# Substitutions in a nanobody directed at RelE

The starting design is a 116-residue nanobody modelled against RelE, the toxin of a bacterial addiction module.

Target sequence: MTSVPLWELRISKVVEKSVRRAPRPDRERLLHALDDMRQNPFTGDVARLKGEPSTFRRRVGDWRVLFDVYVSHRIVEVVAIVRRTTTTHRHR

Starting nanobody: QVQLQESGGGLVQAGGSLRLSCAASGNTIGIFYMGWYRQAPGKEREFVAGIIRSRTNYADSVKGRFTISRDNAKNTVYLQMNSLKPEDTAVYYCAAVDKVNPDLYWGQGTQVTVSS

Predicted starting complex, target first:
């Protein structure tokens, strides 16, 4: 269900390409996550990246969506989408 | 720096109800988001419900059964969980985000166990 977005989602051409190149099941999950972020960027499995002042991570299967939130302007900037390539550690 | 304290978890029969509470303390003036997440053993953490100002969002799996609400005076959010199912069994975590945006704050979690 799409409602009126609260947040402007900004995605660079590089990030768009990463989504298009993902395998189809992953691409569909990534697109759904990006759409959810327009309503509320914190609706997923989110965490703060250690050592980064303002960057959050949203887990989408084997992928990570890295984003910044600019509250005053109601902007979510997706800075990267990356796939995990190593053994996952389930840390706090 | 913000501390979050969850309460209200426990053991309940399927079909029953629980109400979780999460109180924020410390430097709370900039908190603009509070939400609930859950993690069952062997599963990824998932979003349950969240509130930004007066707008609420719910995971599809809990819509119509769970309600998030906020006490404006206390920086406290509640999760009313009705019609509980065994698949709702998880540790439930409260989270908050400050608009100055230094960090995402997490509570310690409260166990909810729904027996059939």
């Amino acid at each position: 269900m799409t409602s009126v977005p609260l947040w402007e989602l900004r995605i660079s051409k590089v990030v768009e390409k990463s989504v298009r190149r993902a395998p189809r099941p992953d691409r569909e999950r990534l697109l759904h996550a990006l759409d959810d972020m327009r309503q509320n960027p914190f609706t997923g499995d989110v965490a703060r990246l250690k050592g980064e002042p303002s960057t959050f991570r949203r887990r989408v299967g084997d992928w990570r969506v890295l984003f910044d939130v600019y509250v005053s302007h109601r902007i979510v900037e997706v800075v990267a989408i990356v796939r995990r390539t190593t053994t996952t550690h389930r840390h706090r | 720096q913000v501390q979050l304290q969850e309460s209200g978890g426990g053991l309940v029969q399927a079909g029953g109800s629980l109400r979780l509470s999460c109180a924020a303390s410390g430097n709370t003036i900039g908190i603009f988001y509070m939400g609930w997440y859950r993690q069952a053993p062997g599963k990824e953490r998932e979003f349950v419900a969240g509130i930004i100002r007066s707008r609420t969002n719910y995971a599809d799996s809990v819509k119509g059964r769970f309600t998030i609400s906020r006490d404006n005076a206390k920086n406290t959010v509640y999760l009313q969980m009705n019609s509980l199912k065994p698949e709702d069994t998880a540790v439930y975590y409260c989270a908050a985000v400050d608009k100055v945006n230094p960090d995402l704050y997490w509570g310690q979690g409260t166990q909810v166990t729904v027996s059939s």

The nanobody uses both its CDR loops and its framework. Its Phe32, Tyr33 and Val97 gather around target Phe42, whose backbone forms a hydrogen bond with framework Tyr37. CDR2 lies against target Leu6, Trp7 and Asn40, while CDR3 meets the target strand from Val46 to Arg48. Framework Arg45 forms a salt bridge with target Asp45.

All structures here are computer models, and effects on binding are predicted from them, not measured. Numbering is sequential along each chain. Each variant modifies the template, the best nanobody so far.

## Aspartate 103 to arginine and leucine 104 to aspartate

In CDR3, Asp103 forms a salt bridge with target Arg48, and Leu104 rests on target Val46 and Ala47. Predicted affinity falls sharply, and the pair is dropped. No reliable pose emerges. Facing arginine with arginine and putting a charge on a nonpolar patch could both contribute.

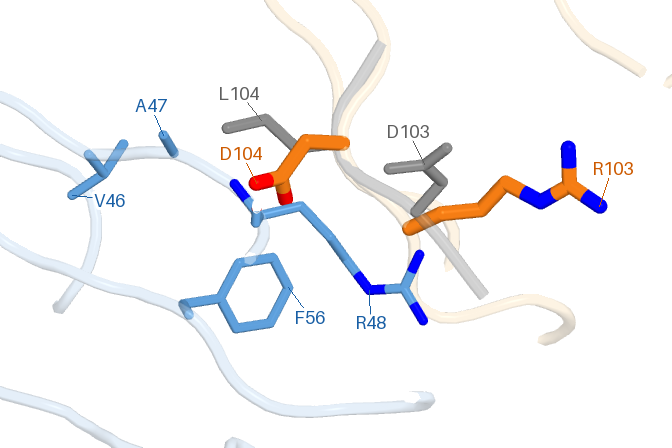
Aspartate 103 to arginine and leucine 104 to aspartate, overlaid on the template pose, with old side chains gray, new ones orange and target Val46, Ala47, Arg48 and Phe56 blue. In every panel, a dashed line is a polar contact in that particular model; the text goes by what most predictions agree on, which may be fewer bonds.

## Tyrosine 33 to asparagine

Tyr33 of CDR1 lies against target Phe42. The variant ranks far lower and cannot be placed with confidence, so tyrosine stays. A short amide probably cannot reproduce the way tyrosine fits against this target loop.

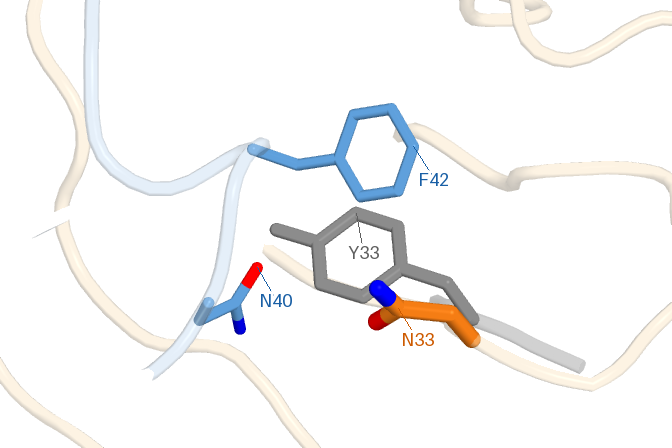
Tyrosine 33 to asparagine, overlaid on the template pose beside target Asn40 and Phe42.

## Phenylalanine 32 to valine and tyrosine 33 to phenylalanine

Both CDR1 rings touch target Phe42, and Phe32 also reaches target Trp7 and Val71. Together the substitutions are predicted to be very harmful, and neither is kept. The pose is uncertain, and the cost may come from the missing ring at 32, the missing hydroxyl at 33, or both.

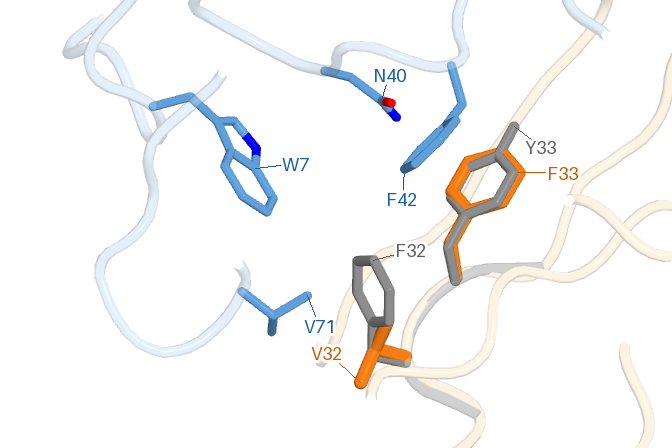
Phenylalanine 32 to valine and tyrosine 33 to phenylalanine, overlaid on the template pose near target Trp7, Phe42 and Val71.

## Tyrosine 33 to leucine

Here an aliphatic side chain replaces the ring that meets target Phe42. The variant is predicted to bind much worse and is set aside. It has no dependable pose, suggesting that hydrophobicity alone is insufficient at this position.

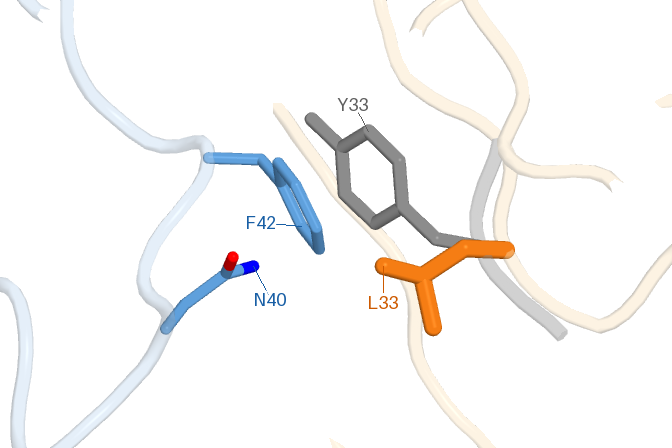
Tyrosine 33 to leucine, overlaid on the template pose beside target Asn40 and Phe42.

## Isoleucine 29 to serine and proline 102 to leucine

Ile29 in CDR1 has no consistent target contact, while Pro102 in CDR3 makes a backbone hydrogen bond to target Arg48. Predicted affinity rises, and this variant becomes the template.

Leu102 keeps that bond and adds packing against target Thr55, Phe56 and Val69, whereas Ser29 finds no steady partner. The gain comes although binder Asp103 loses its salt bridge and binder Tyr37 and Leu104 lose contact with target Val46. Leucine covering a largely nonpolar patch is a plausible cause, but neither substitution is tested alone.

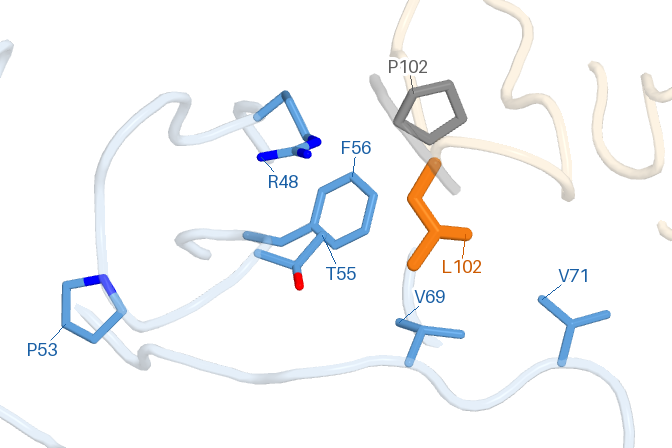
Proline 102 to leucine, with target Arg48, Thr55, Phe56 and Val69.

## Tyrosine 33 to leucine and aspartate 103 to histidine

Tyr33 still leans on target Phe42, while Asp103 now only grazes target Arg48. The combination ranks far below the template and is discarded. No trustworthy pose results. Leucine at 33 was already damaging alone, so little can be inferred about the histidine.

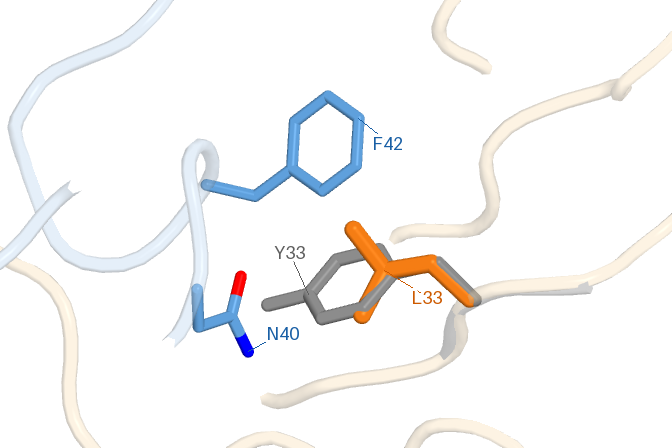
Tyrosine 33 to leucine, laid onto the template pose near target Asn40 and Phe42.

## Leucine 102 to aspartate and leucine 104 to methionine

Leu102 covers target Thr55, Phe56 and Val69 and bonds to target Arg48, while Leu104 touches target Ala47. A large fall in predicted affinity leaves both leucines in place. The new contacts are uncertain. Burying a carboxylate against nonpolar residues is probably costly, though the methionine may share responsibility.

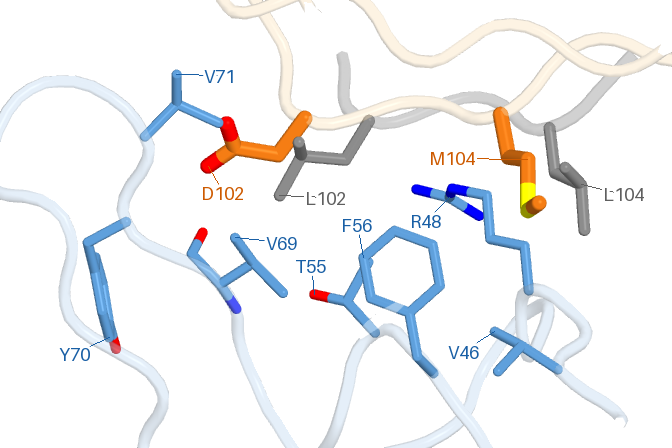
Leucine 102 to aspartate and leucine 104 to methionine, with target Val46, Arg48, Phe56 and Val69.

## Tyrosine 33 to phenylalanine

This substitution removes only the hydroxyl from the ring that contacts target Phe42. It is predicted to be severely harmful and is not adopted. The variant has no well-defined pose. The hydroxyl appears to matter, but the template shows no hydrogen bond from it to the target, so the contacts do not explain why.

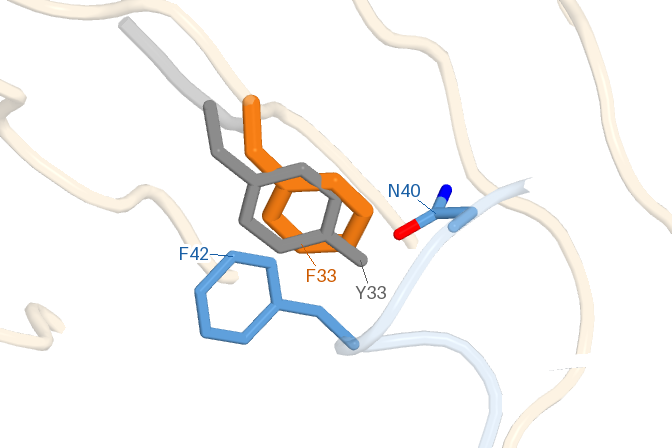
Tyrosine 33 to phenylalanine, beside target Asn40 and Phe42.

## Isoleucine 52 to valine

Ile52 in CDR2 sits against target Trp7 and Asn40. With valine, the nanobody is predicted to bind far worse, so isoleucine remains. No reliable placement is found. Valine is just one carbon smaller, which suggests that this site needs to be filled closely.

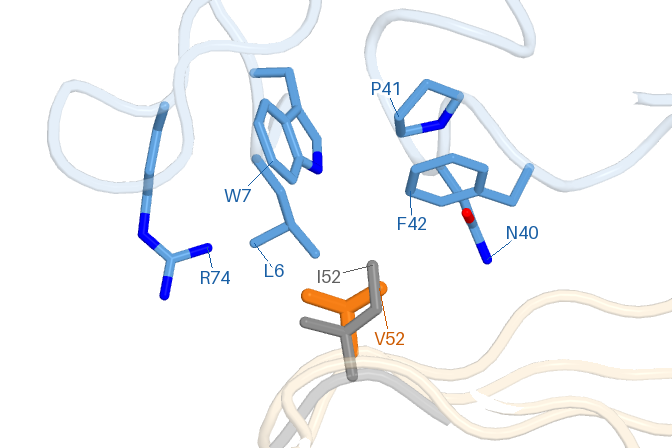
Isoleucine 52 to valine, with target Leu6, Trp7, Asn40 and Phe42.

## Asparagine 101 to arginine

Asn101 in CDR3 hydrogen-bonds through its backbone to target Arg48. The substitution is predicted to be helpful and enters the template. Arg101 only brushes target Arg48, however, and no new contact accounts for the improvement.

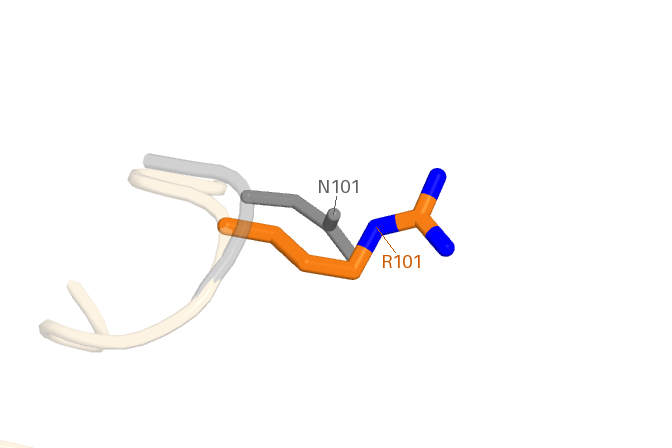
Asparagine 101 to arginine, with no target residue near enough to draw.

## Phenylalanine 32 to tryptophan and arginine 101 to glutamine

Phe32 nestles among target Trp7, Phe42 and Val71, and Arg101 has marginal contact with target Arg48. The variant ranks lower, leaving the template unchanged.

Both new residues keep their predecessors' partners. Elsewhere, binder Glu44 gains a salt bridge with target Arg59, but binder Ile52 loses target Trp7 and binder Arg55 loses a hydrogen bond to target Gln39. The larger indole may displace CDR2, although its effect cannot be separated from the glutamine's.

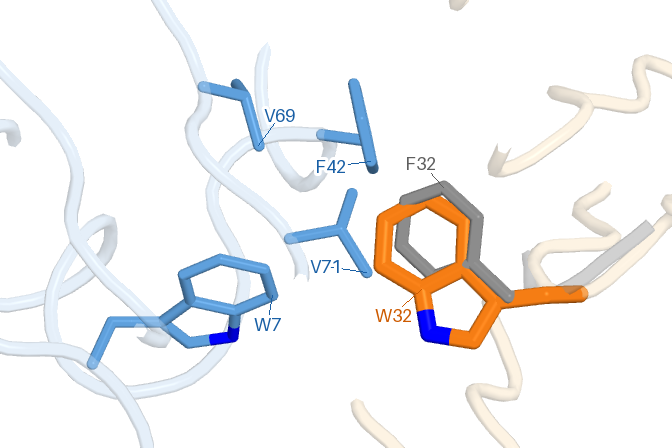
Phenylalanine 32 to tryptophan, among target Trp7, Phe42, Val69 and Val71.

## Arginine 53 to tyrosine and lysine 99 to aspartate

Arg53 in CDR2 lies near the like charge of target Arg74, and Lys99 in CDR3 touches target Val71. The variant is predicted to bind better, and both substitutions are carried forward.

Tyr53 packs against target Leu6 and Arg74, and neighbouring binder Ile52 gains contact with target Leu6 and Phe42. Asp99 still meets target Val71. Exchanging charge repulsion for ring packing is a likely benefit, though the charge reversal at 99 may also contribute.

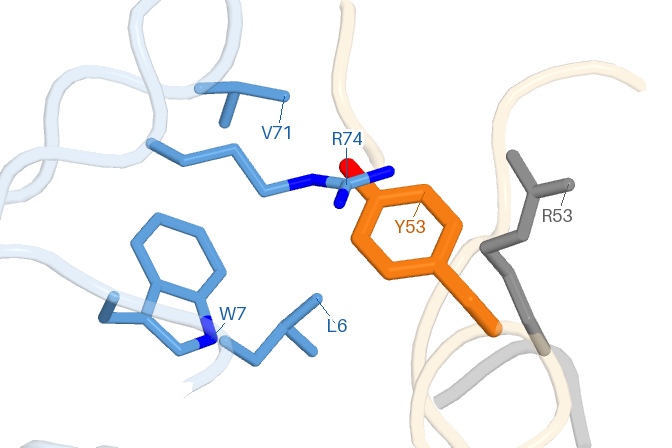
Arginine 53 to tyrosine, with target Leu6, Trp7, Val71 and Arg74.

## Leucine 102 to methionine and leucine 104 to phenylalanine

Leu102 now contacts target Ser54, Phe56, Val69 and Val71 and bonds to target Arg48. Leu104 lies along target Val46 to Arg48. Predicted affinity falls steeply, and the leucines are retained.

Met102 keeps the nonpolar partners, Phe104 reaches target Phe42 and Phe56, and binder Glu44 and Asp103 gain salt bridges. However, position 102 loses its backbone hydrogen bond, and binder Arg45 loses its bond to the backbone of target Val46. The new side chains may disturb alignment with this strand at a cost that the added contacts cannot repay.

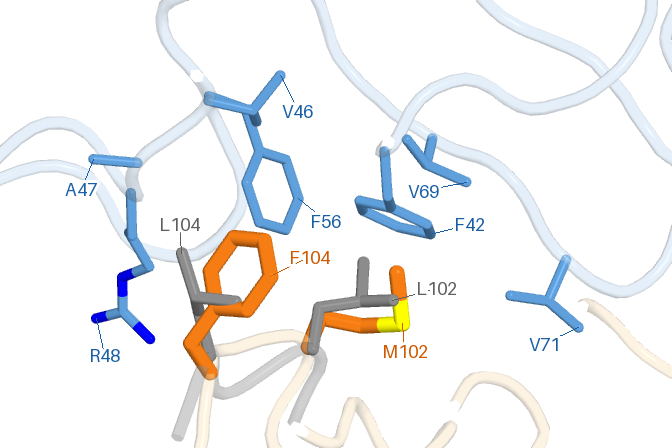
Leucine 102 to methionine and leucine 104 to phenylalanine, with target Phe42, Val46, Arg48 and Phe56.

## Glycine 30 to serine

Gly30 in CDR1 makes no lasting contact with the target. The substitution is predicted to be harmless but offers no clear gain, so it is not kept. Ser30 likewise has no steady partner, which probably explains the tolerance, although binder Leu104 loses contact with target Val46.

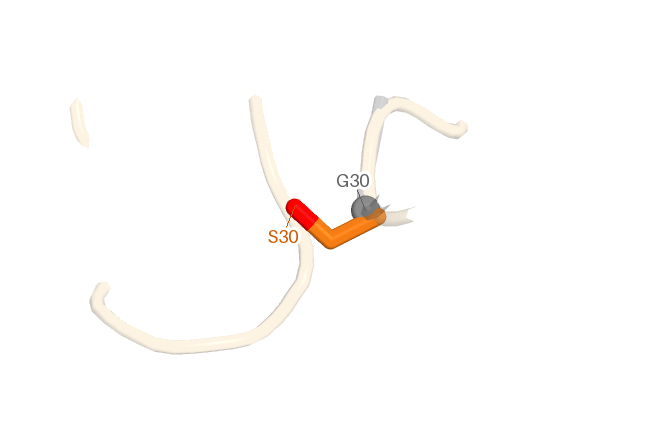
Glycine 30 to serine, with no target residue within drawing range.

## Arginine 55 to serine and arginine 101 to serine

Arg55 in CDR2 hydrogen-bonds to the backbone of target Val4 and touches target Leu6. In this template, the Arg101 backbone bonds to target Arg48. The variant ranks about level, and the template stands.

Ser55 loses its target contacts, while Ser101 keeps the backbone bond, which needs no particular side chain. Binder Tyr33 gains contact with target Asn40, and binder Glu44 forms a salt bridge with target Arg59. Either the arginines contribute little here or the gains offset the losses.

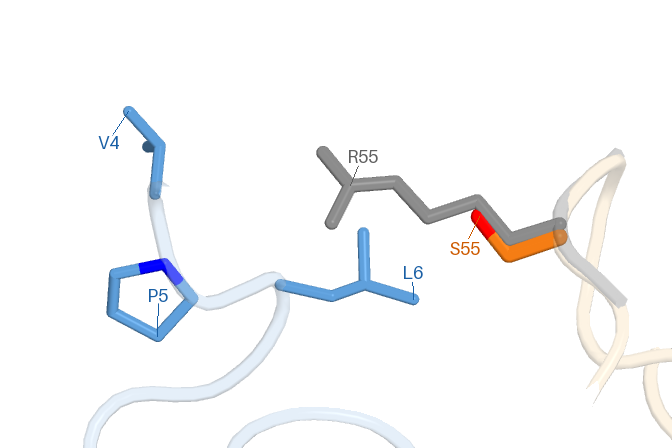
Arginine 55 to serine, beside target Val4, Pro5 and Leu6.

## Tyrosine 33 to phenylalanine and tyrosine 53 to asparagine

Tyr33 contacts target Phe42, and Tyr53 rests on target Leu6 and Arg74. The pair is predicted to be strongly harmful and is rejected.

Phe33 still touches target Phe42, but Asn53 has no stable contact, and binder Ile52 loses target Leu6 and Phe42. Looser CDR2 packing may contribute, although phenylalanine at 33 was enough to cause a large drop in an earlier template.

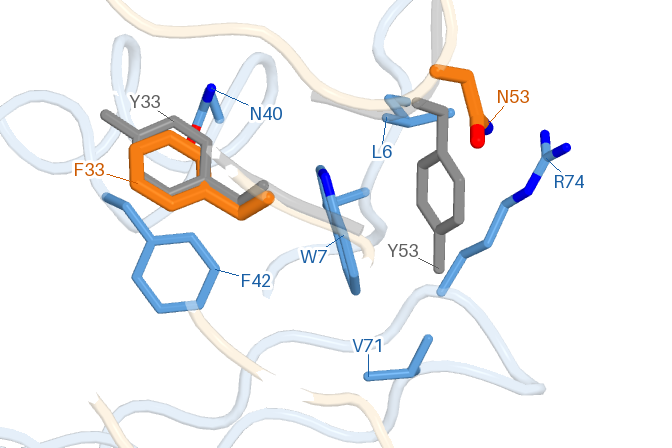
Tyrosine 33 to phenylalanine and tyrosine 53 to asparagine, with target Leu6, Asn40, Phe42 and Arg74.

## The final design and what RelE asks of a binder

The best design carries isoleucine 29 to serine, arginine 53 to tyrosine, lysine 99 to aspartate, asparagine 101 to arginine and proline 102 to leucine. It ranks far higher than the starting nanobody, and its interface is predicted with confidence.

Final nanobody: QVQLQESGGGLVQAGGSLRLSCAASGNTSGIFYMGWYRQAPGKEREFVAGIIYSRTNYADSVKGRFTISRDNAKNTVYLQMNSLKPEDTAVYYCAAVDDVRLDLYWGQGTQVTVSS

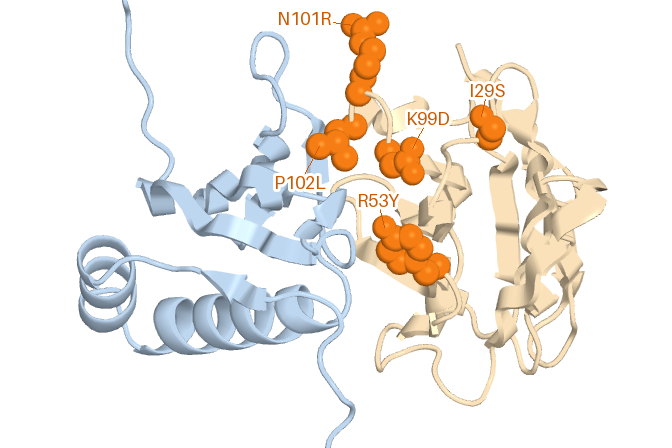
The final complex, with the target pale blue, the binder pale orange and side chains that differ from the start as orange spheres.

The predictions favor a closely fitted cluster around target Trp7 and Phe42, with phenylalanine at binder position 32, tyrosine at 33 and isoleucine at 52. Evidence is firmest at 33 and 52, where even conservative single substitutions are predicted to be very harmful. Framework Tyr37 and Arg45 supply polar contacts but are never varied.

Paired substitutions point to leucine at 102 over target Phe56 and Val69, leucine at 104 along the target's Val46 to Arg48 strand, and an uncharged ring such as tyrosine at 53 beside target Leu6 and Arg74. Arginine is favored over asparagine at 101, although serines at 55 and 101 together are tolerated, as is serine at 30.

The predictions argue against trimming the central cluster and, less directly, against positive charge beside target Arg74, acidic residues at binder 102 or 104, and added bulk that sacrifices hydrogen bonds to the target strand.